Refining a nanobody against a nuclear transport factor 2 family protein

The target, from Roseobacteraceae, had the sequence: MEQRTEVVYRYIRALNESDLNTISDLFSDTVVALDPVGTKRIDGRAALLEFFKNGPFTRSIHAELEGQVRLAGNSAAFAFIAHSDGKEMHIIDVFEFDEHNQIAKLLAYWSNANVVNLD

The starting nanobody had the sequence: QVQLQESGGGLVQAGGSLRLSCAASGSTVRGRTVTWYRQAPGKQREWVATMFRYGYLLYASSVEGRFTLSRDNAKNTVYLQMNSLKPEDTAVYYCNLFQNFKQYWGQGTQVTVSS

Predicted starting complex, target first:
């Protein structure tokens, strides 16, 4: 359980450092990511790494957790704010873990309603 | 106006200890994410440890068990206690504070570990 909390903090650090190696280490090779839920599905670690490399990590990201990581069952849920390119995004992620405590599913909750332009 | 001053570096024998300080002005360390990085000559800057704004502590695997973060709110200072130092820990250590989606850096303090 506490190991899963550490995974979330390692993920937040990886976002702040554009650290693809850490992303690769944290996610299962068969991960399914919905980012955002209802819009985009990414299947597999390789596709997820390309997603980060060609999208979020083309710009500096400044991410901060809002409150504690919530653990339940095989999952962790957490809120964070990501700032990039003059925009502030308010996101809730849910990670579902496999038996090796790698992230097997990522559910990212956000939409245009959760984006604030900062000038 | 946010300024960070690292101190506490120096020359120490392998196996020794040092405590680095990161003193802040123009901001408070309480409620802020503070990160230590290090950079050895000819190498990329390396993440060392982070104290997250809500108090969670995360360490690089190379220093876990040897380095400890702490904070003194009255002195507005974050500390990095470095024990069991090794020659590979030799680097300039930088403190970073994250506030309002900006990063602030100190000028660094040199740590040199002799064998």

Residues are numbered sequentially along each chain, not by an antibody scheme. All structures and binding effects here were predicted by computation, not measured.

The site on the target combined a helical face, including Tyr9, Arg13 and Glu17, with strand residues His62 to Leu65 and His83 and nearby loops. The binder's CDR2 lay over target Tyr9, its framework Trp47 and Tyr37 met Arg13 and Glu17, and its CDR3 reached the histidines. Each mutant was built from and compared with the incumbent, the best design up to that point.

The first mutant combined R30S, Y54F and F101N, and their predicted effect was to reduce binding greatly. The model could no longer place the binder with confidence. Binder Arg30 had made no steady contact, but Tyr54 had lain against target Leu65, Glu66 and Gly67, hydrogen bonding to the Gly67 backbone, and Phe101 had rested on target His83. Losing the hydroxyl at 54 or the ring at 101 might have mattered, but their effects could not be separated.

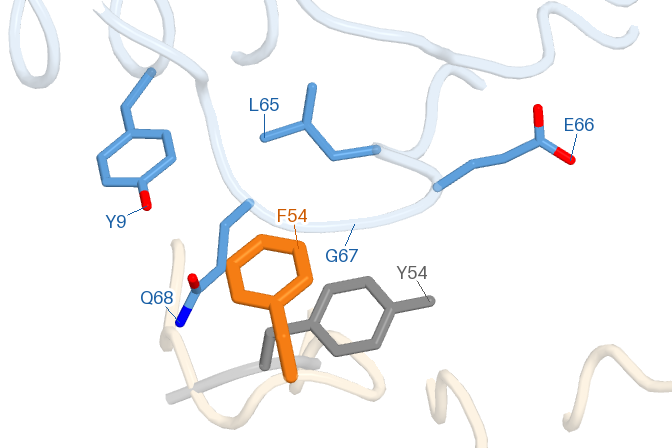
Y54F beside target Tyr9 and Leu65 to Gln68, with the old side chain gray, the new one orange and target residues blue. These views use one predicted model apiece and draw its polar contacts as dashes; the description keeps to bonds found in a majority of the models.

After F52M, the modelled interface was plausibly far less stable. Binder Phe52, in CDR2, had packed against target Tyr9, and with methionine no reliable pose emerged. A flexible chain was presumably a poor replacement for a rigid ring against that tyrosine.

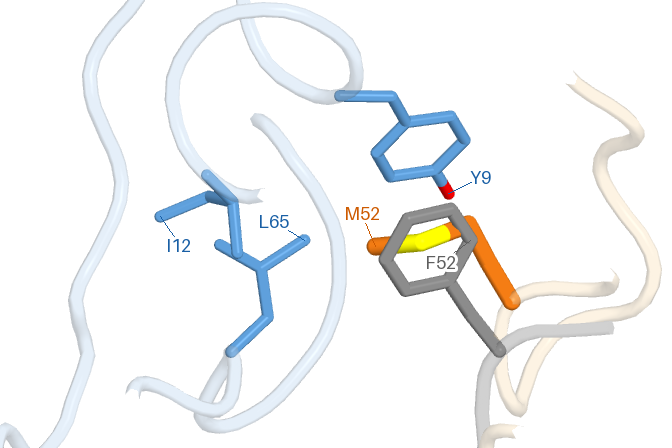
F52M with target Tyr9, Ile12 and Leu65.

G31L and Y54N rendered the binder more potent at binding the target in the prediction. Position 31, in CDR1, made no steady contact before or after. The smaller, polar Asn54 gave up the tyrosine's contacts along target Leu65 to Gly67 and hydrogen bonded to target Tyr9, while binder Arg32 gained a salt bridge to target Glu64. These polar links may have outweighed the lost packing, though neither substitution was tested alone. This mutant became the incumbent.

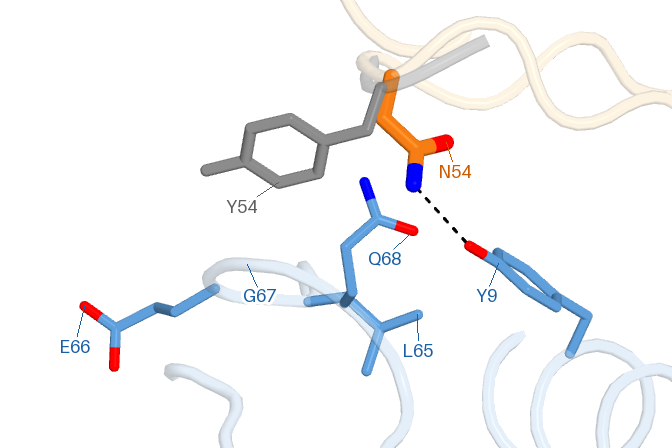
Y54N with target Tyr9 and Leu65 to Gln68.

Predicted binding after F101R was better than that of the incumbent. In CDR3, Phe101 had by then packed against target His62, Ile81 and His83. Arginine kept His83, reached Leu118 and formed a salt bridge with target Glu88, while binder Phe98 also settled against His83. Its long stem and charged tip apparently suited a patch where packing surfaces adjoined an acidic group. The substitution was kept.

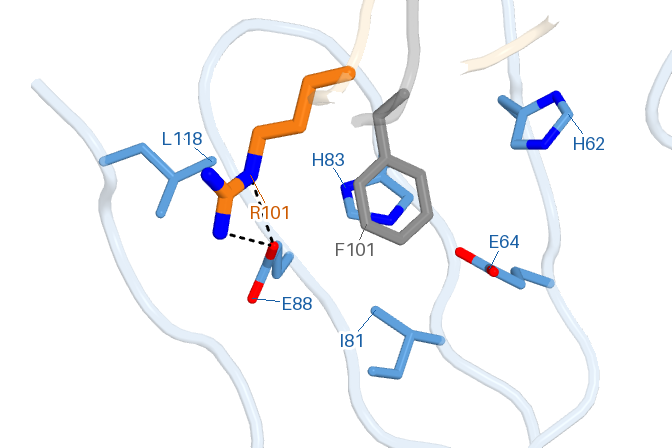
F101R with target His62, Glu64, Ile81, His83, Glu88 and Leu118.

Relative to the incumbent, R53K, L58Y and F98N seemed strongly to disfavor the modelled complex, leaving its arrangement uncertain. Binder Arg53 had paired with target Glu64, Leu58 had sat among target Glu6, Tyr9, Arg10 and Arg13, and Phe98 had covered target His62 and His83. Lysine preserved the charge, but tyrosine might have crowded the helix and asparagine offered little packing surface. No single cause could be assigned.

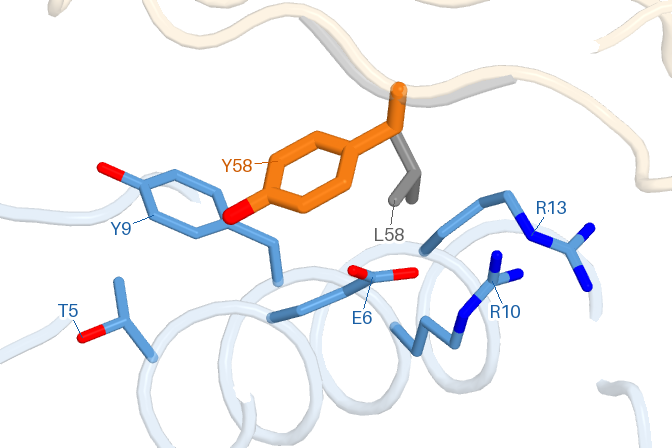
L58Y laid onto the incumbent's pose, with target Thr5, Glu6, Tyr9, Arg10 and Arg13.

What T33D did, according to the model, was reduce binding sharply. Binder Thr33, in CDR1, had no steady target contact, yet the aspartate mutant found no dependable pose. Lost contacts therefore did not explain the result.

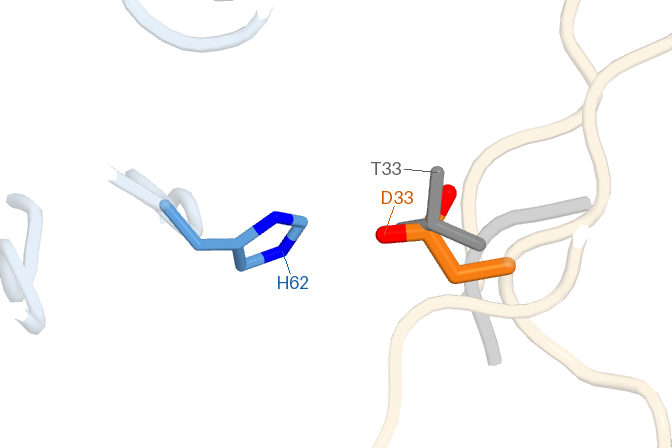
T33D laid onto the incumbent's pose, with target His62.

With Y56F, F98S and R101I, the computed interface was plausibly much less stable, and the binder's placement became uncertain. Binder Tyr56 had packed on target Thr5 and Tyr9, and phenylalanine removed only its hydroxyl. The CDR3 changes were more drastic, taking away the ring that covered the target histidines and the charge that paired with target Glu88. They were natural suspects, although neither was isolated.

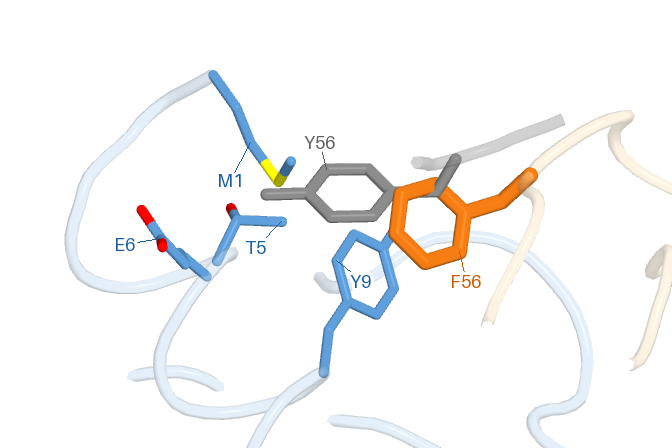
Y56F with target Met1, Thr5, Glu6 and Tyr9.

R32L, F52M and R101L rendered the binder far less potent in predicted binding, with no well-defined pose. Binder Arg32 had by then only grazed target Glu64, whereas Phe52 packed on target Tyr9 and Ile12, and Arg101 held the salt bridge to Glu88. F52M had been damaging alone and might have sufficed here, so little could be learned about the leucines.

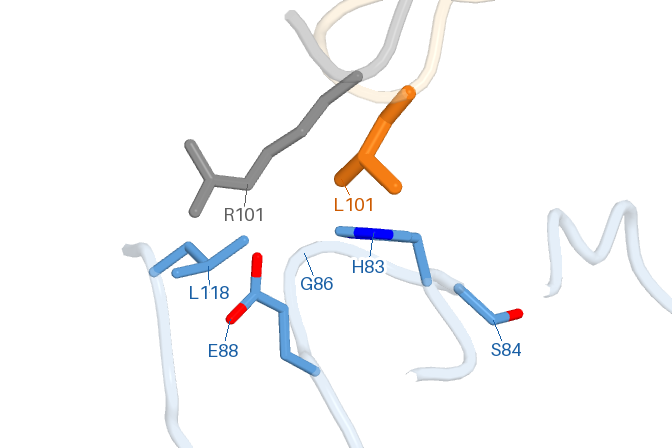
R101L laid onto the incumbent's pose, with target His83, Ser84, Gly86, Glu88 and Leu118.

Predicted binding after L58I was roughly on par with that of the incumbent. Isoleucine kept the leucine's packing against target Tyr9, Arg10 and Arg13 but lost Glu6. Binder Tyr56 took up that residue, packing against it and hydrogen bonding to its backbone. A branched hydrocarbon of the same size appeared to serve about equally well, and the incumbent retained Leu58.

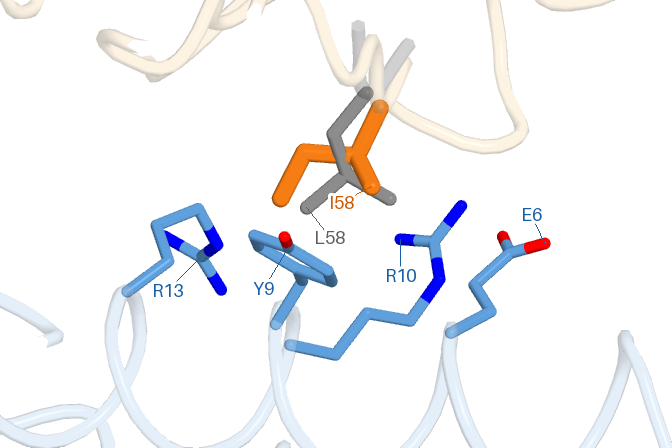
L58I with target Glu6, Tyr9, Arg10 and Arg13.

Relative to the incumbent, L58G seemed greatly to disfavor complex formation in the model, and no trustworthy pose remained. Glycine removed the whole side chain that had nestled against target Tyr9 and the stems of Glu6, Arg10 and Arg13. Together with the isoleucine result, this suggested that the helix needed nonpolar bulk here, even among charged residues.

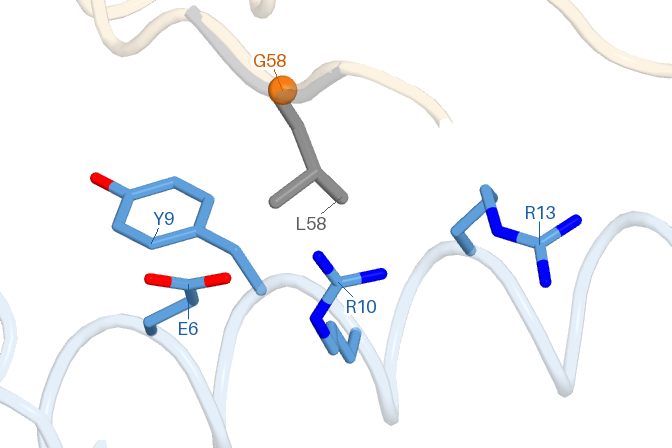
L58G laid onto the incumbent's pose, with target Glu6, Tyr9, Arg10 and Arg13.

The predicted effect of Q103K was to boost binding. Binder Gln103, in CDR3, had made no steady contact, and lysine only brushed target Asn16 and His62, while binder Arg53 lost its salt bridge to target Glu64. These contacts did not account for the gain, although extra positive charge might have suited an acidic target. Lys103 was carried forward.

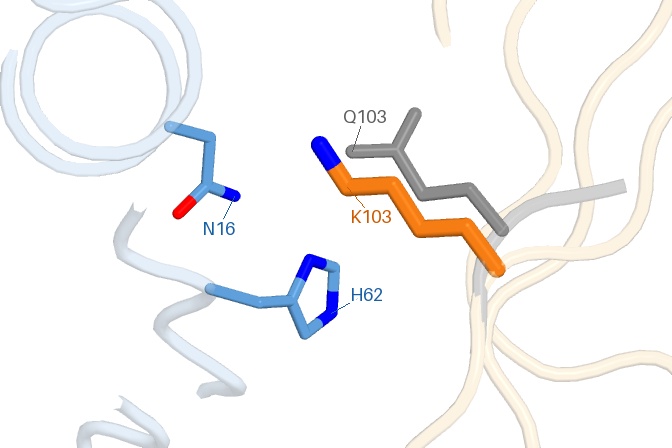
Q103K with target Asn16 and His62.

After L58F and K103S, the predicted interface was plausibly far less stable, and the model could not settle on a pose. Phenylalanine put a wide ring where binder Leu58 had fitted against the target helix, and serine removed the newly acquired charge near target Asn16 and His62. Crowding at 58 would also fit the earlier tyrosine mutant, but neither ring was tested alone.

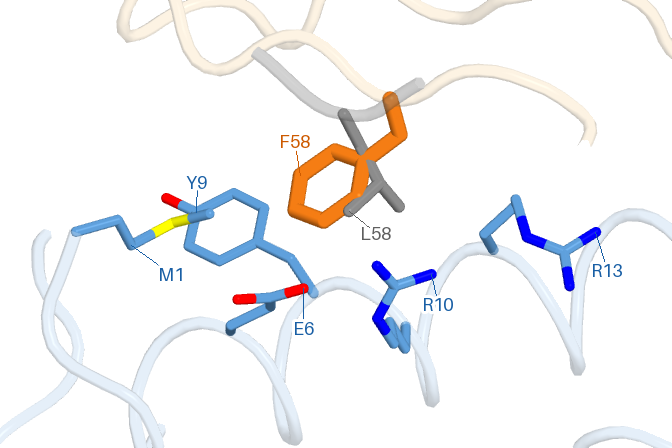
L58F with target Met1, Glu6, Tyr9, Arg10 and Arg13.

F52L and L58I rendered the binder much less potent in computed binding, again without a reliable pose. Both positions had packed on target Tyr9. Since L58I had been tolerated in an earlier incumbent, the likelier cause was F52L. Like methionine, leucine was hydrophobic but lacked the flat face that Phe52 presented to target Tyr9 and Ile12.

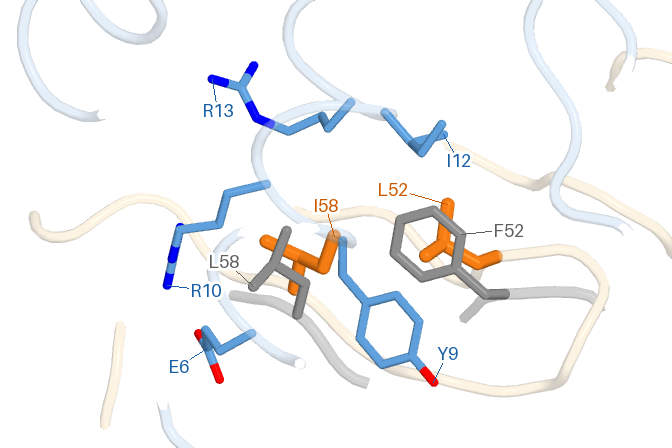
L58I and F52L with target Glu6, Tyr9, Arg10, Ile12 and Arg13.

Predicted binding after F52Y and Y56W was far worse than that of the incumbent. Binder Tyr52 still packed on target Tyr9 and hydrogen bonded to the backbone of Tyr9 and Arg13, but lost Ile12. Trp56 added target Glu2 and Glu6 to the earlier contacts with Thr5 and Tyr9. A hydroxyl might have been unwelcome beside Ile12, or the larger rings might have strained the fit. A broader set of contacts did not ensure a better prediction.

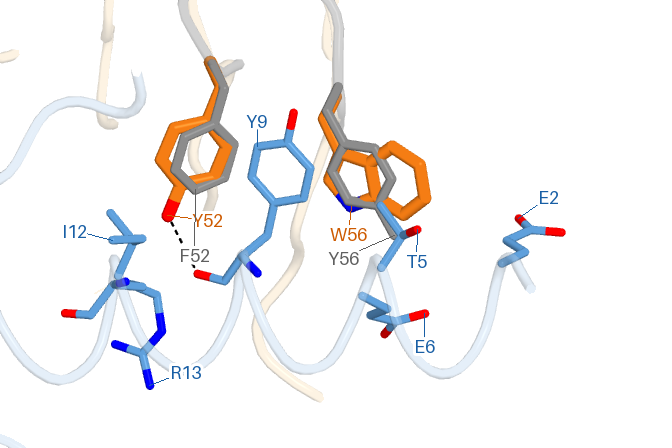
Y56W and F52Y with target Glu2, Thr5, Glu6, Tyr9, Ile12 and Arg13.

Relative to the incumbent, R53K, Y56W and K103H seemed strongly to disfavor the predicted complex, whose geometry became uncertain. Binder Arg53 had only lightly touched target Glu64 and Leu65, and Lys103 had merely skimmed Asn16 and His62. Tyr56 had packed more firmly, on Thr5 and Tyr9. Tryptophan's recurrence in poor mutants suggested excess bulk there, though the other substitutions could have contributed.

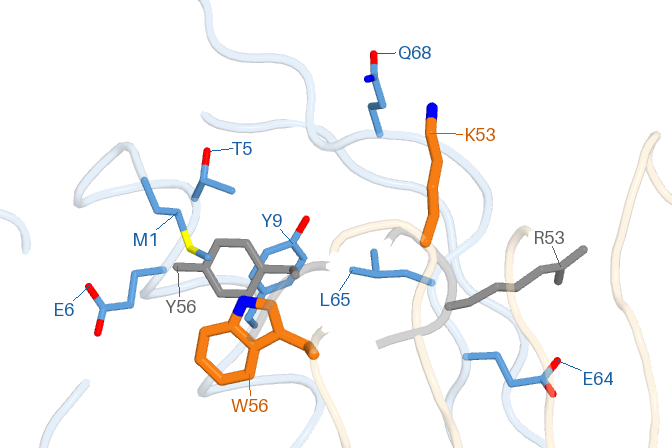
Y56W and R53K with target Met1, Thr5, Glu6, Tyr9, Glu64, Leu65 and Gln68.

What T28G, T33D and L57P did, in the model, was boost binding. Positions 28 and 57 made no steady contact before or after. Binder Thr33 had by then hydrogen bonded to target Glu64, whereas aspartate only grazed target His62, Ala63 and Glu64. Binder Arg32 regained its salt bridge to target Glu64, and Arg101 formed one with target Asp119, although the binder's own Glu64 came near the like-charged target Glu6. Glycine and proline might have reshaped the loops. T33D had been harmful alone in an earlier incumbent, so its effect apparently depended on context. All three substitutions were kept.

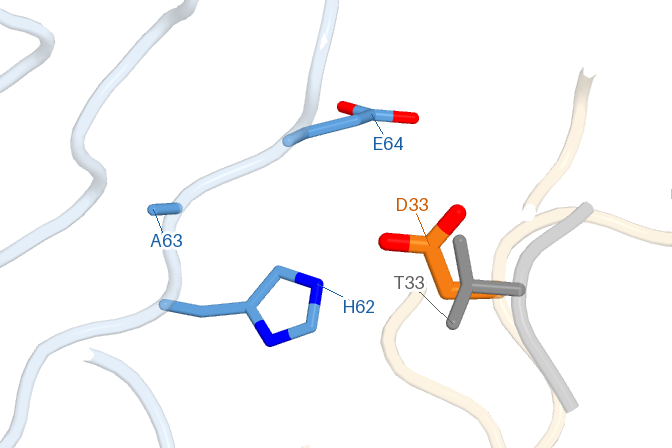
T33D with target His62, Ala63 and Glu64.

This mutant was the best overall, with a confidently modelled interface and far better predicted binding than the start. It carried T28G, G31L, T33D, Y54N, L57P, F101R and Q103K.

Its sequence was: QVQLQESGGGLVQAGGSLRLSCAASGSGVRLRDVTWYRQAPGKQREWVATMFRNGYPLYASSVEGRFTLSRDNAKNTVYLQMNSLKPEDTAVYYCNLFQNRKKYWGQGTQVTVSS

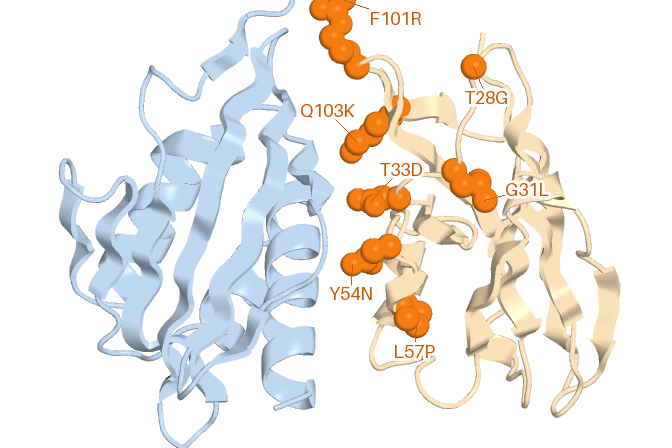
The whole final complex, with the target pale blue, the binder pale orange and side chains that differ from the start as orange spheres.

The predictions favored a binder that fitted closely around target Tyr9, with phenylalanine at 52, a branched hydrocarbon such as leucine or isoleucine at 58, tyrosine at 56 and hydrogen-bonding asparagine at 54. Binder Phe98 covered target His62 and His83, while Trp47 and Tyr37, never varied, met Arg13 and Glu17. Around this packing they favored positive charge: binder Arg32 and Arg53 at target Glu64, Arg101 by target Leu118 and Asp119, and lysine at 103. The clearest things to avoid were methionine at 52 and glycine at 58. Evidence from combined substitutions also argued against other replacements at 52, larger rings at 56 or 58, and small polar residues at 98.